The target is a YpoC-like domain-containing protein from Bacillales, and the sequence shown may be just one domain of it.

Target sequence: MTGVLTIPVTEQLCHTLFYKKEDSLAVKEECLSVYHPLPPLLYEAAFYNGIPAIRPWENSENCILALMKEWAGQKHQLDRHFSNRDQKAAAEPMKVSIGIFLQLLYWANNKPVNLQSDPGYLAIKPVNLNERLNFILVRPASYHSYIQLSELMSEMEKQYMKMLALDKMKKKRLEN

Starting minibinder sequence: SEIEKRFKEYLDEPRRERFKELVKRSKNSLEALSDILVLIVEVMEEHKDDEEKEEFVDEVFGYFLKRPIEFIVENN

This is the structural model for those sequences.
Amino acid sequence: MTGVLTIPVTEQLCHTLFYKKEDSLAVKEECLSVYHPLPPLLYEAAFYNGIPAIRPWENSENCILALMKEWAGQKHQLDRHFSNRDQKAAAEPMKVSIGIFLQLLYWANNKPVNLQSDPGYLAIKPVNLNERLNFILVRPASYHSYIQLSELMSEMEKQYMKMLALDKMKKKRLEN
Amino acid sequence: SEIEKRFKEYLDEPRRERFKELVKRSKNSLEALSDILVLIVEVMEEHKDDEEKEEFVDEVFGYFLKRPIEFIVENN
Repeated sequence: MTGVLTIPVTEQLCHTLFYKKEDSLAVKEECLSVYHPLPPLLYEAAFYNGIPAIRPWENSENCILALMKEWAGQKHQLDRHFSNRDQKAAAEPMKVSIGIFLQLLYWANNKPVNLQSDPGYLAIKPVNLNERLNFILVRPASYHSYIQLSELMSEMEKQYMKMLALDKMKKKRLEN
Repeated sequence: SEIEKRFKEYLDEPRRERFKELVKRSKNSLEALSDILVLIVEVMEEHKDDEEKEEFVDEVFGYFLKRPIEFIVENN
């Protein structure tokens, strides 16, 4: 048991796809101080419980790049599962990938994920986010939900990377 | 590529030479890819008042964005 914490789920993280209110996350203590992209919502769980940990939404660039890499791996698995018409095998990678998208979305807006909040108020988001996300959450293991998630992910990655490039451009001009 | 050739038309001579060098280095450098994305945003800002040109430069950004993701995946 050395080095493992059990973190209770709070109201902000309760959703039938992810966690029930009786659930807990088992987390290696090192993850509280060294960023790991999985499991999804680990840092939100620590934050909402008042447990000291890094806060990816406050210094997000390296954390978001790690999420993008993790999505590429999940996408590779999902491509295989759906090409084999194996919707059951797709269920867990889809759950992980939706969690990755939510973290990318909220952290790009400097906020922790809160499943009780309306993401439509976020400044940086894909168009028609609420309808498209609700579509995915109704049938999260379906091929059509995978296609929609892939589109949302690509749109969010592009917006985030444009924001980073703009910030770097402005910093370079100030240094010169 | 045809997108790269068309994008060069948006650049003055010093930036055209820098872009060529960055594209060459980008095969082995995530930093070079990042510098390409910064250059594209710079040009996009210059054309904010021209919707057609801004849309094309946005397309150029999307084209080069695929390279950082592929590079990260391939080098793990």

All structures and binding effects described here come from computational prediction, not from measurement.

## Variant 1: Ser34Asp

With Ser34Asp, the binder is expected to bind about as tightly as the starting design. Ser34, on the binder's third helix, makes a hydrogen bond to target Lys168, and aspartate turns this into a salt bridge. Charged groups must shed some water to pair, which may cancel the benefit. The template, meaning the best design so far and the basis of the next variant, remains the starting design.

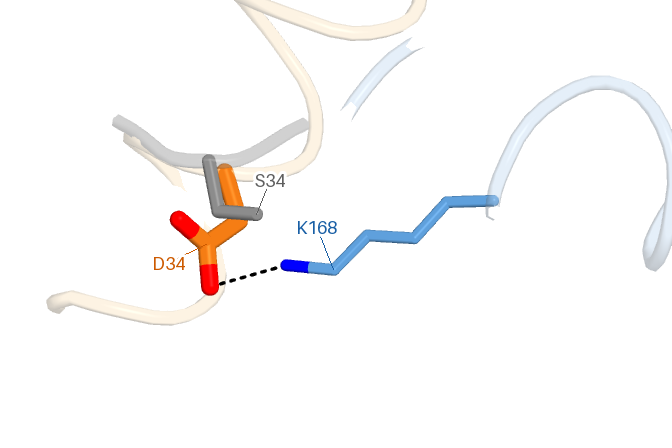
Ser34Asp beside target Lys168, with the old side chain in gray, the new one in orange and the target in blue. Here and below, any dashes link polar atoms that lie close in one sampled model; the text follows the consensus of the predictions, so the two can differ.

## Variant 2: Met44Gln

When Met44Gln is introduced, affinity for the target will probably stay about the same. Met44, further along binder helix 3, rests against target Lys162, whereas glutamine forms a hydrogen bond to it. Lysine offers both a hydrocarbon stem and a charged tip, and the two ways of engaging it seem roughly equivalent here. The template keeps Met44.

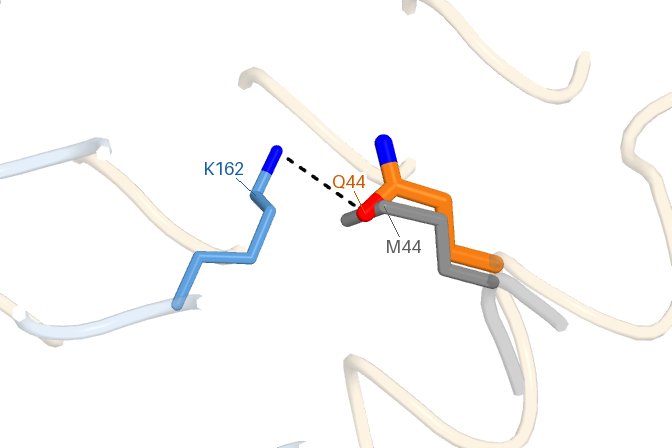
Met44Gln and target Lys162.

## Variant 3: Ser34Lys/Ile40Val

As for Ser34Lys/Ile40Val, this variant is predicted to bind the target more tightly than the template. Binder position 34 gives up its hydrogen bond to target Lys168 for a salt bridge with target Glu61. Lys168 now pairs with binder Glu31 and Asp35. Elsewhere, binder Ile72 settles against target Leu65, while binder Asn76 loses its packing against target Lys69.

Position 40, also on helix 3, makes no lasting contact with the target as either isoleucine or valine. The new charge pairing is therefore the likelier explanation, although neither mutation is tested alone. Both enter the template.

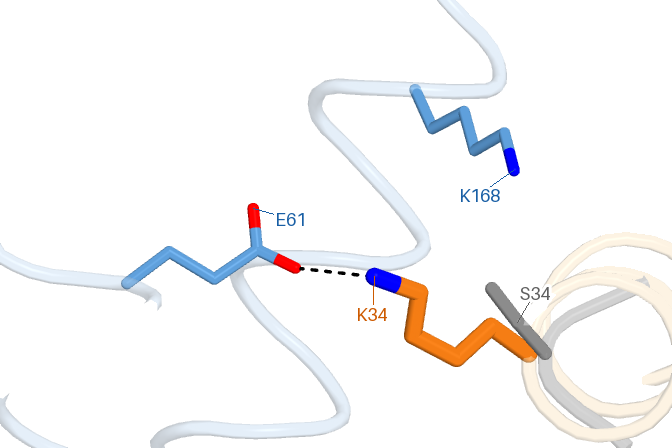
Ser34Lys with target Glu61 and Lys168.

## Variant 4: Asp35Phe/Glu45Trp

With Asp35Phe/Glu45Trp, the binder is expected to bind far less tightly. On binder helix 3, Asp35 forms salt bridges with target Lys168 and Lys172, but phenylalanine finds no stable partner. Binder Glu45 lies against target Leu166 and Met169, and tryptophan, despite its size, keeps only Met169.

The aromatic rings appear to sacrifice charge pairing and fit without adding useful packing. How the loss divides between them is unknown, and neither is kept.

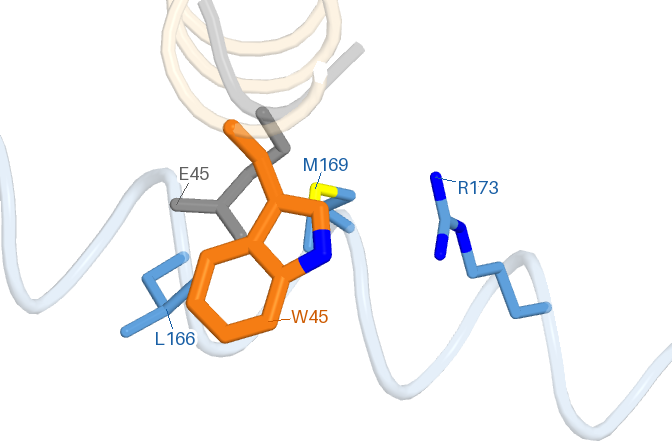
Glu45Trp with target Leu166, Met169 and Arg173.

## Variant 5: Leu65Lys

When Leu65Lys is introduced, affinity will probably fall sharply. Binder Leu65, on helix 4, sits against target Lys158 and Met161, and lysine still touches both. The contacts change elsewhere: binder Val41 leaves target Ala165 and Leu166, and binder Glu45 also leaves Leu166. Binder Glu31 gains a backbone hydrogen bond to target Lys168, and binder Val73 meets target Lys69.

A plausible reading is that a positive charge is poorly tolerated beside a methionine and another lysine, and that the disturbance reaches helix 3. The template retains leucine.

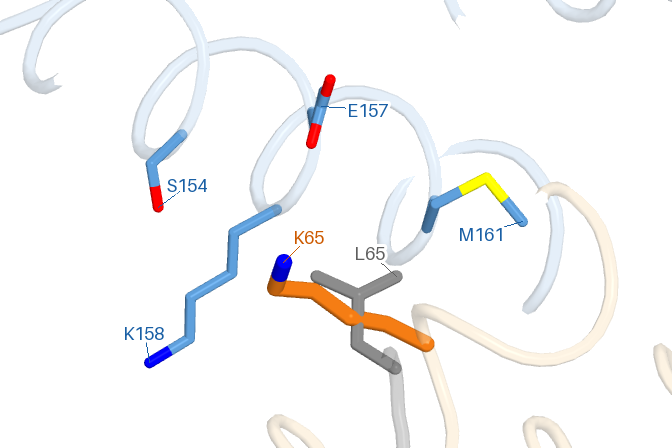
Leu65Lys with target Ser154, Glu157, Lys158 and Met161.

## Variant 6: Lys34Asp/Val57Leu

For Lys34Asp/Val57Leu, the prediction is looser binding than the template's. Binder position 34 exchanges its salt bridge with target Glu61 for one with target Lys168, and binder Glu31 and Asp35 lose their own bridges to that lysine. Position 57, on helix 4, has no consistent target contact before or after.

This fits variants 1 and 3: aspartate at 34 seems to compete with neighboring acids, while lysine reaches a separate partner. Val57Leu could also contribute through the binder's own packing. Neither mutation is carried forward.

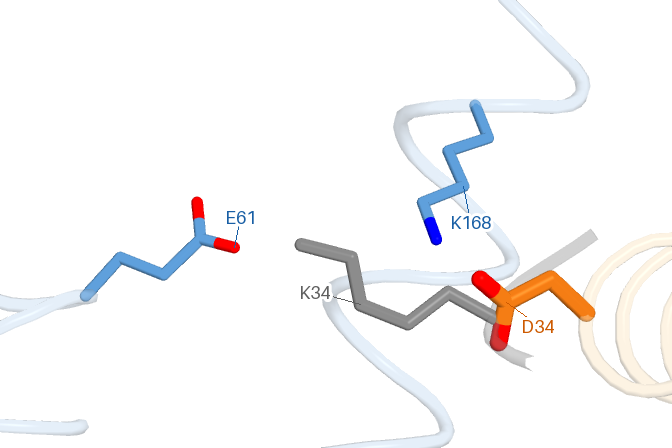
Lys34Asp with target Glu61 and Lys168.

## Variant 7: Glu42Asp/Phe61Trp

With Glu42Asp/Phe61Trp, the binder is expected to bind much less tightly. In the template, Glu42 on helix 3 leans on target Met169, and Phe61 on helix 4 nestles among target Lys158, Met161 and Lys162. The variant cannot be placed reliably on the target, so its contacts are unknown. Tryptophan may be too bulky for that site, aspartate may be too short to reach Met169, or both. The template is unchanged.

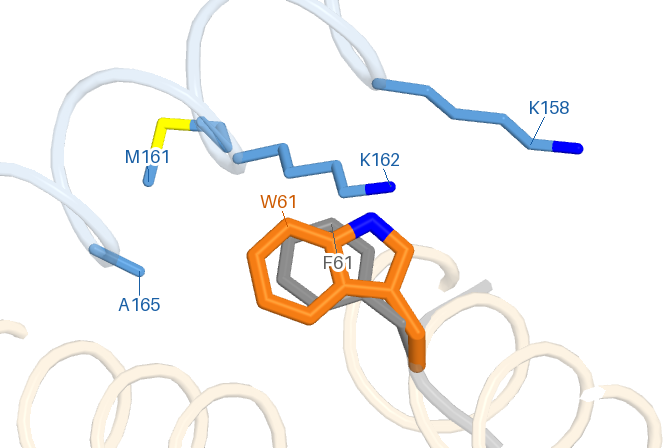
Phe61Trp with target Lys158, Met161, Lys162 and Ala165.

## Variant 8: Val41Ala/Asp58Lys

When Val41Ala/Asp58Lys is introduced, affinity will probably drop steeply. Binder Val41, on helix 3, covers a nonpolar patch of target Ala165, Leu166 and Met169. Binder Asp58, on helix 4, forms salt bridges with target Lys158 and Lys162.

Again no trustworthy arrangement of the complex emerges. Alanine would be expected to cover less of the patch, and lysine to replace attraction with repulsion, but these effects cannot be separated. Both mutations are dropped.

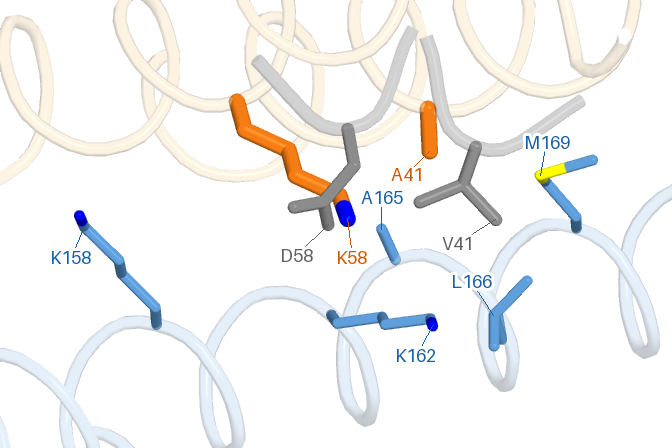
Val41Ala/Asp58Lys with target Lys158, Lys162, Ala165, Leu166 and Met169.

## Variant 9: Val41Ile/Asn76Asp

As for Val41Ile/Asn76Asp, this variant is predicted to bind more loosely. Isoleucine at binder position 41 keeps target Leu166 and Met169 but loses Ala165. In the binder's terminal loop, Asn76 has a backbone hydrogen bond to target Lys69, while aspartate holds no lasting contact.

The binder also shifts. Its Glu42 leaves target Met169, its Glu45 leaves target Leu166, and its Asp58 no longer pairs with target Lys162. Binder Leu30 meets target Leu65, and binder Glu31 gains a backbone hydrogen bond to target Lys168 but approaches the like charge of target Glu61. The extra bulk at 41 may displace the helix, though that mutation is not isolated. The template stays as it is.

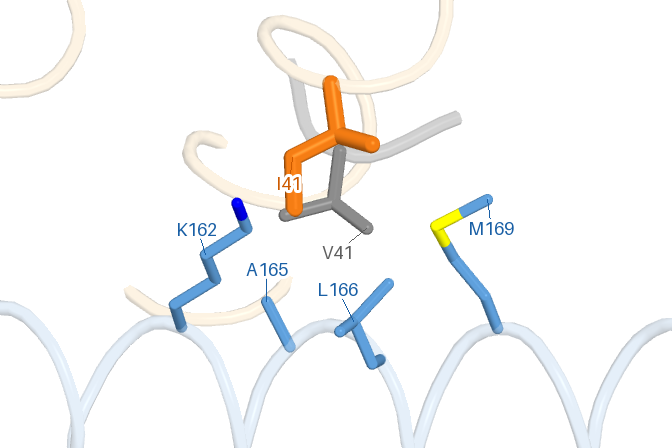
Val41Ile with target Lys162, Ala165, Leu166 and Met169.

## Variant 10: Arg15Gln

With Arg15Gln, the binder is expected to bind more tightly. Position 15 lies on binder helix 2, and neither arginine nor glutamine makes a persistent contact with the target. The gain belongs to this mutation alone, but the contacts do not explain it. Gln15 joins the template.

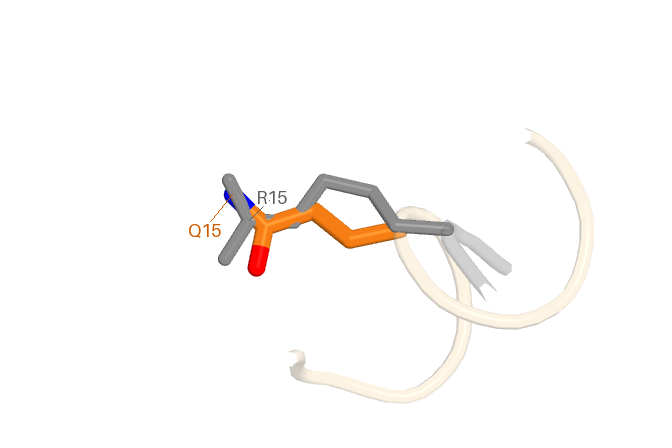
Arg15Gln, with no target residue near enough to be drawn.

## Variant 11: Ile69Val/Ile72Leu

When Ile69Val/Ile72Leu is introduced, affinity will probably decrease. On binder helix 4, Ile69 only grazes target Met68, Glu157 and Met161, whereas valine rests against Met68. Binder Ile72 touches target Leu65, and leucine keeps that contact and adds target Lys69. Meanwhile, binder Val73 loses target Ala72.

These mixed changes offer no clear explanation, but they suggest that side-chain shape matters even in conservative substitutions. The template keeps both isoleucines.

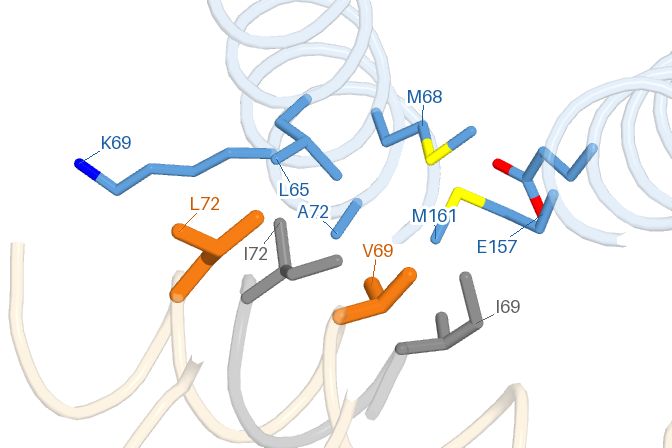
Ile69Val/Ile72Leu with target Leu65, Met68, Lys69, Ala72, Glu157 and Met161.

## Variant 12: Leu65Lys

For Leu65Lys, now made on the template carrying Gln15, the prediction is far looser binding. The lysine abandons leucine's contacts with target Lys158 and Met161 to lie along target Glu157 and form a salt bridge with it. The binder shifts: its Val41 loses target Ala165, and its Glu45 loses target Leu166 and Met169.

As in variant 5, a mutation on helix 4 costs packing on helix 3. Leucine seems to help seat both helices, and a new salt bridge does not make up for its loss. The template again retains Leu65.

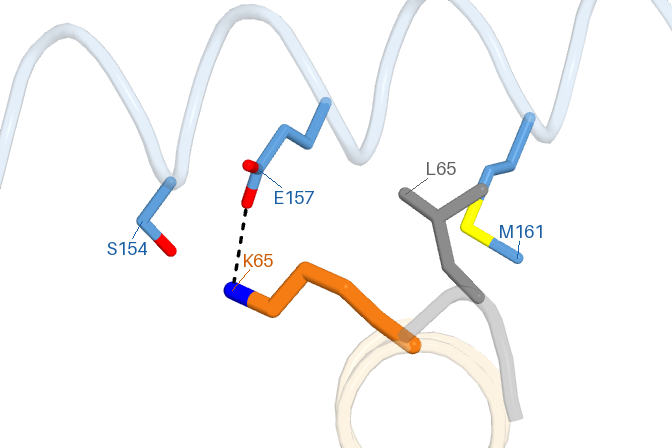
Leu65Lys with target Ser154, Glu157 and Met161, the old binder superimposed on the new pose.

## Variant 13: Phe61Asp/Val73Glu

With Phe61Asp/Val73Glu, the binder is expected to bind far less tightly. Aspartate at binder position 61 forms a salt bridge with target Lys162, in place of the ring's packing against Lys158, Met161 and Lys162. Further along helix 4, Glu73 keeps valine's contact with target Ala72 and pairs with target Lys75, but sits near the like charge of target Glu157.

The binder moves, separating its Val41 from target Ala165 and its Glu45 from target Leu166. Glu45 instead pairs with target Arg173, and binder Leu65 reaches target Lys162. Binder Arg18 escapes the like charge of target Lys172, while binder Glu31 approaches that of target Glu61. Losing the aromatic ring plausibly outweighs the new salt bridges, though Val73Glu may share the responsibility. Neither mutation is kept.

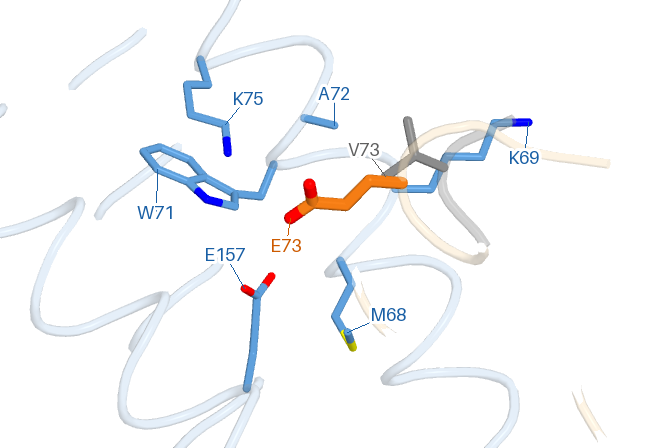
Val73Glu with target Met68, Lys69, Trp71, Ala72, Lys75 and Glu157.

## Variant 14: Asn76Asp

When Asn76Asp is introduced alone, affinity will probably stay about where it is. In this template, Asn76 only brushes target Leu65, Ala66 and Lys69, and aspartate forms a salt bridge with Lys69. Binder Asn75 adds a backbone hydrogen bond to the same lysine, and binder Ile69 settles against target Glu157.

Chain ends are often mobile and exposed to water, which may make polar contacts there worth little. The result also points toward Val41Ile as the cause of the loss in variant 9, although the templates differ. Asn76 stays.

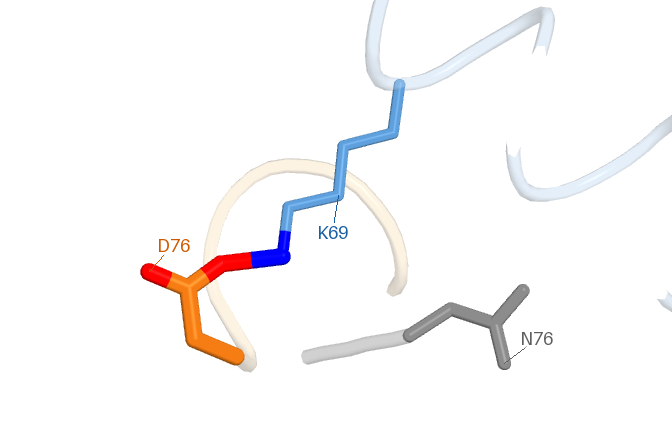
Asn76Asp with target Lys69, the old binder superimposed on the new pose.

## Variant 15: Pro68Met/Ile72Met

As for Pro68Met/Ile72Met, this variant is predicted to bind more tightly. Pro68, on binder helix 4, has no stable target contact, whereas methionine reaches target Met161. Binder Met72 preserves the contact with target Leu65 and adds a backbone hydrogen bond to target Lys69. Binder Leu65 gains target Glu157, while binder Leu37 leaves target Met161 and binder Glu31 and Asp35 lose their bridges to target Lys168.

Flexible methionines may adapt well to this nonpolar surface, and replacing proline may also steady the helix. Neither mutation can be credited alone, and both enter the template.

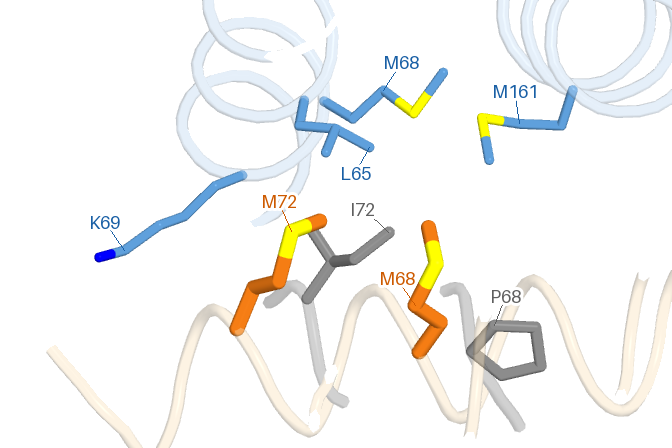
Pro68Met/Ile72Met with target Leu65, Met68, Lys69 and Met161.

## The final design

The best design overall is variant 15, which carries Arg15Gln/Ser34Lys/Ile40Val/Pro68Met/Ile72Met. It is predicted to bind far more tightly than the starting design, and its interface is modelled with confidence.

Final sequence: SEIEKRFKEYLDEPQRERFKELVKRSKNSLEALKDILVLVVEVMEEHKDDEEKEEFVDEVFGYFLKRMIEFMVENN

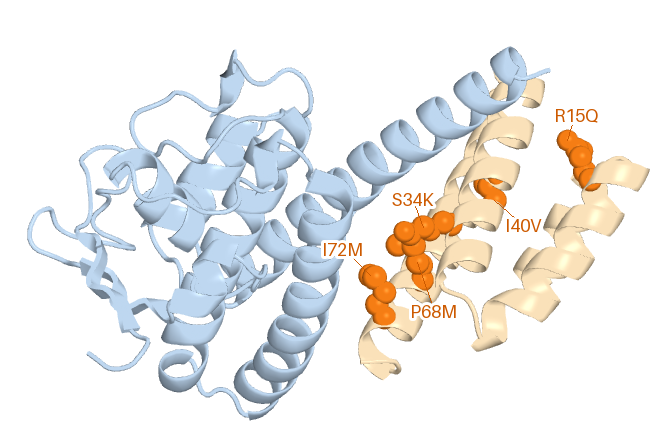
The whole final complex, with the target in pale blue, the binder in pale orange and the side chains that differ from the start as orange spheres.

## What this target wants from a binder

The predictions favor a closely fitted nonpolar center on binder helices 3 and 4. Val38 and Val41 cover the target around Ala165, Leu166 and Met169, flanked by binder Glu42 and Glu45. Binder Phe61 and Leu65 lie against target Lys158 and Met161. Methionines at binder positions 68 and 72, favored as a pair, continue the packing from target Met161 to target Leu65.

Around this center, the predictions favor complementary charges: an acid at binder position 58 for target Lys158 and Lys162, and probably a lysine at 34 for target Glu61. Binder position 44 accepts methionine or glutamine, and 76 accepts asparagine or aspartate. Glutamine is preferred to arginine at 15, for reasons the contacts do not show.

The clearest thing to avoid is lysine at binder position 65. Paired mutations also argue, less directly, against resizing Val41, replacing Phe61 with tryptophan or aspartate, reversing the charge at 58, and placing aromatic rings at 35 and 45. Across these predictions, an added salt bridge does not repay the loss of central packing.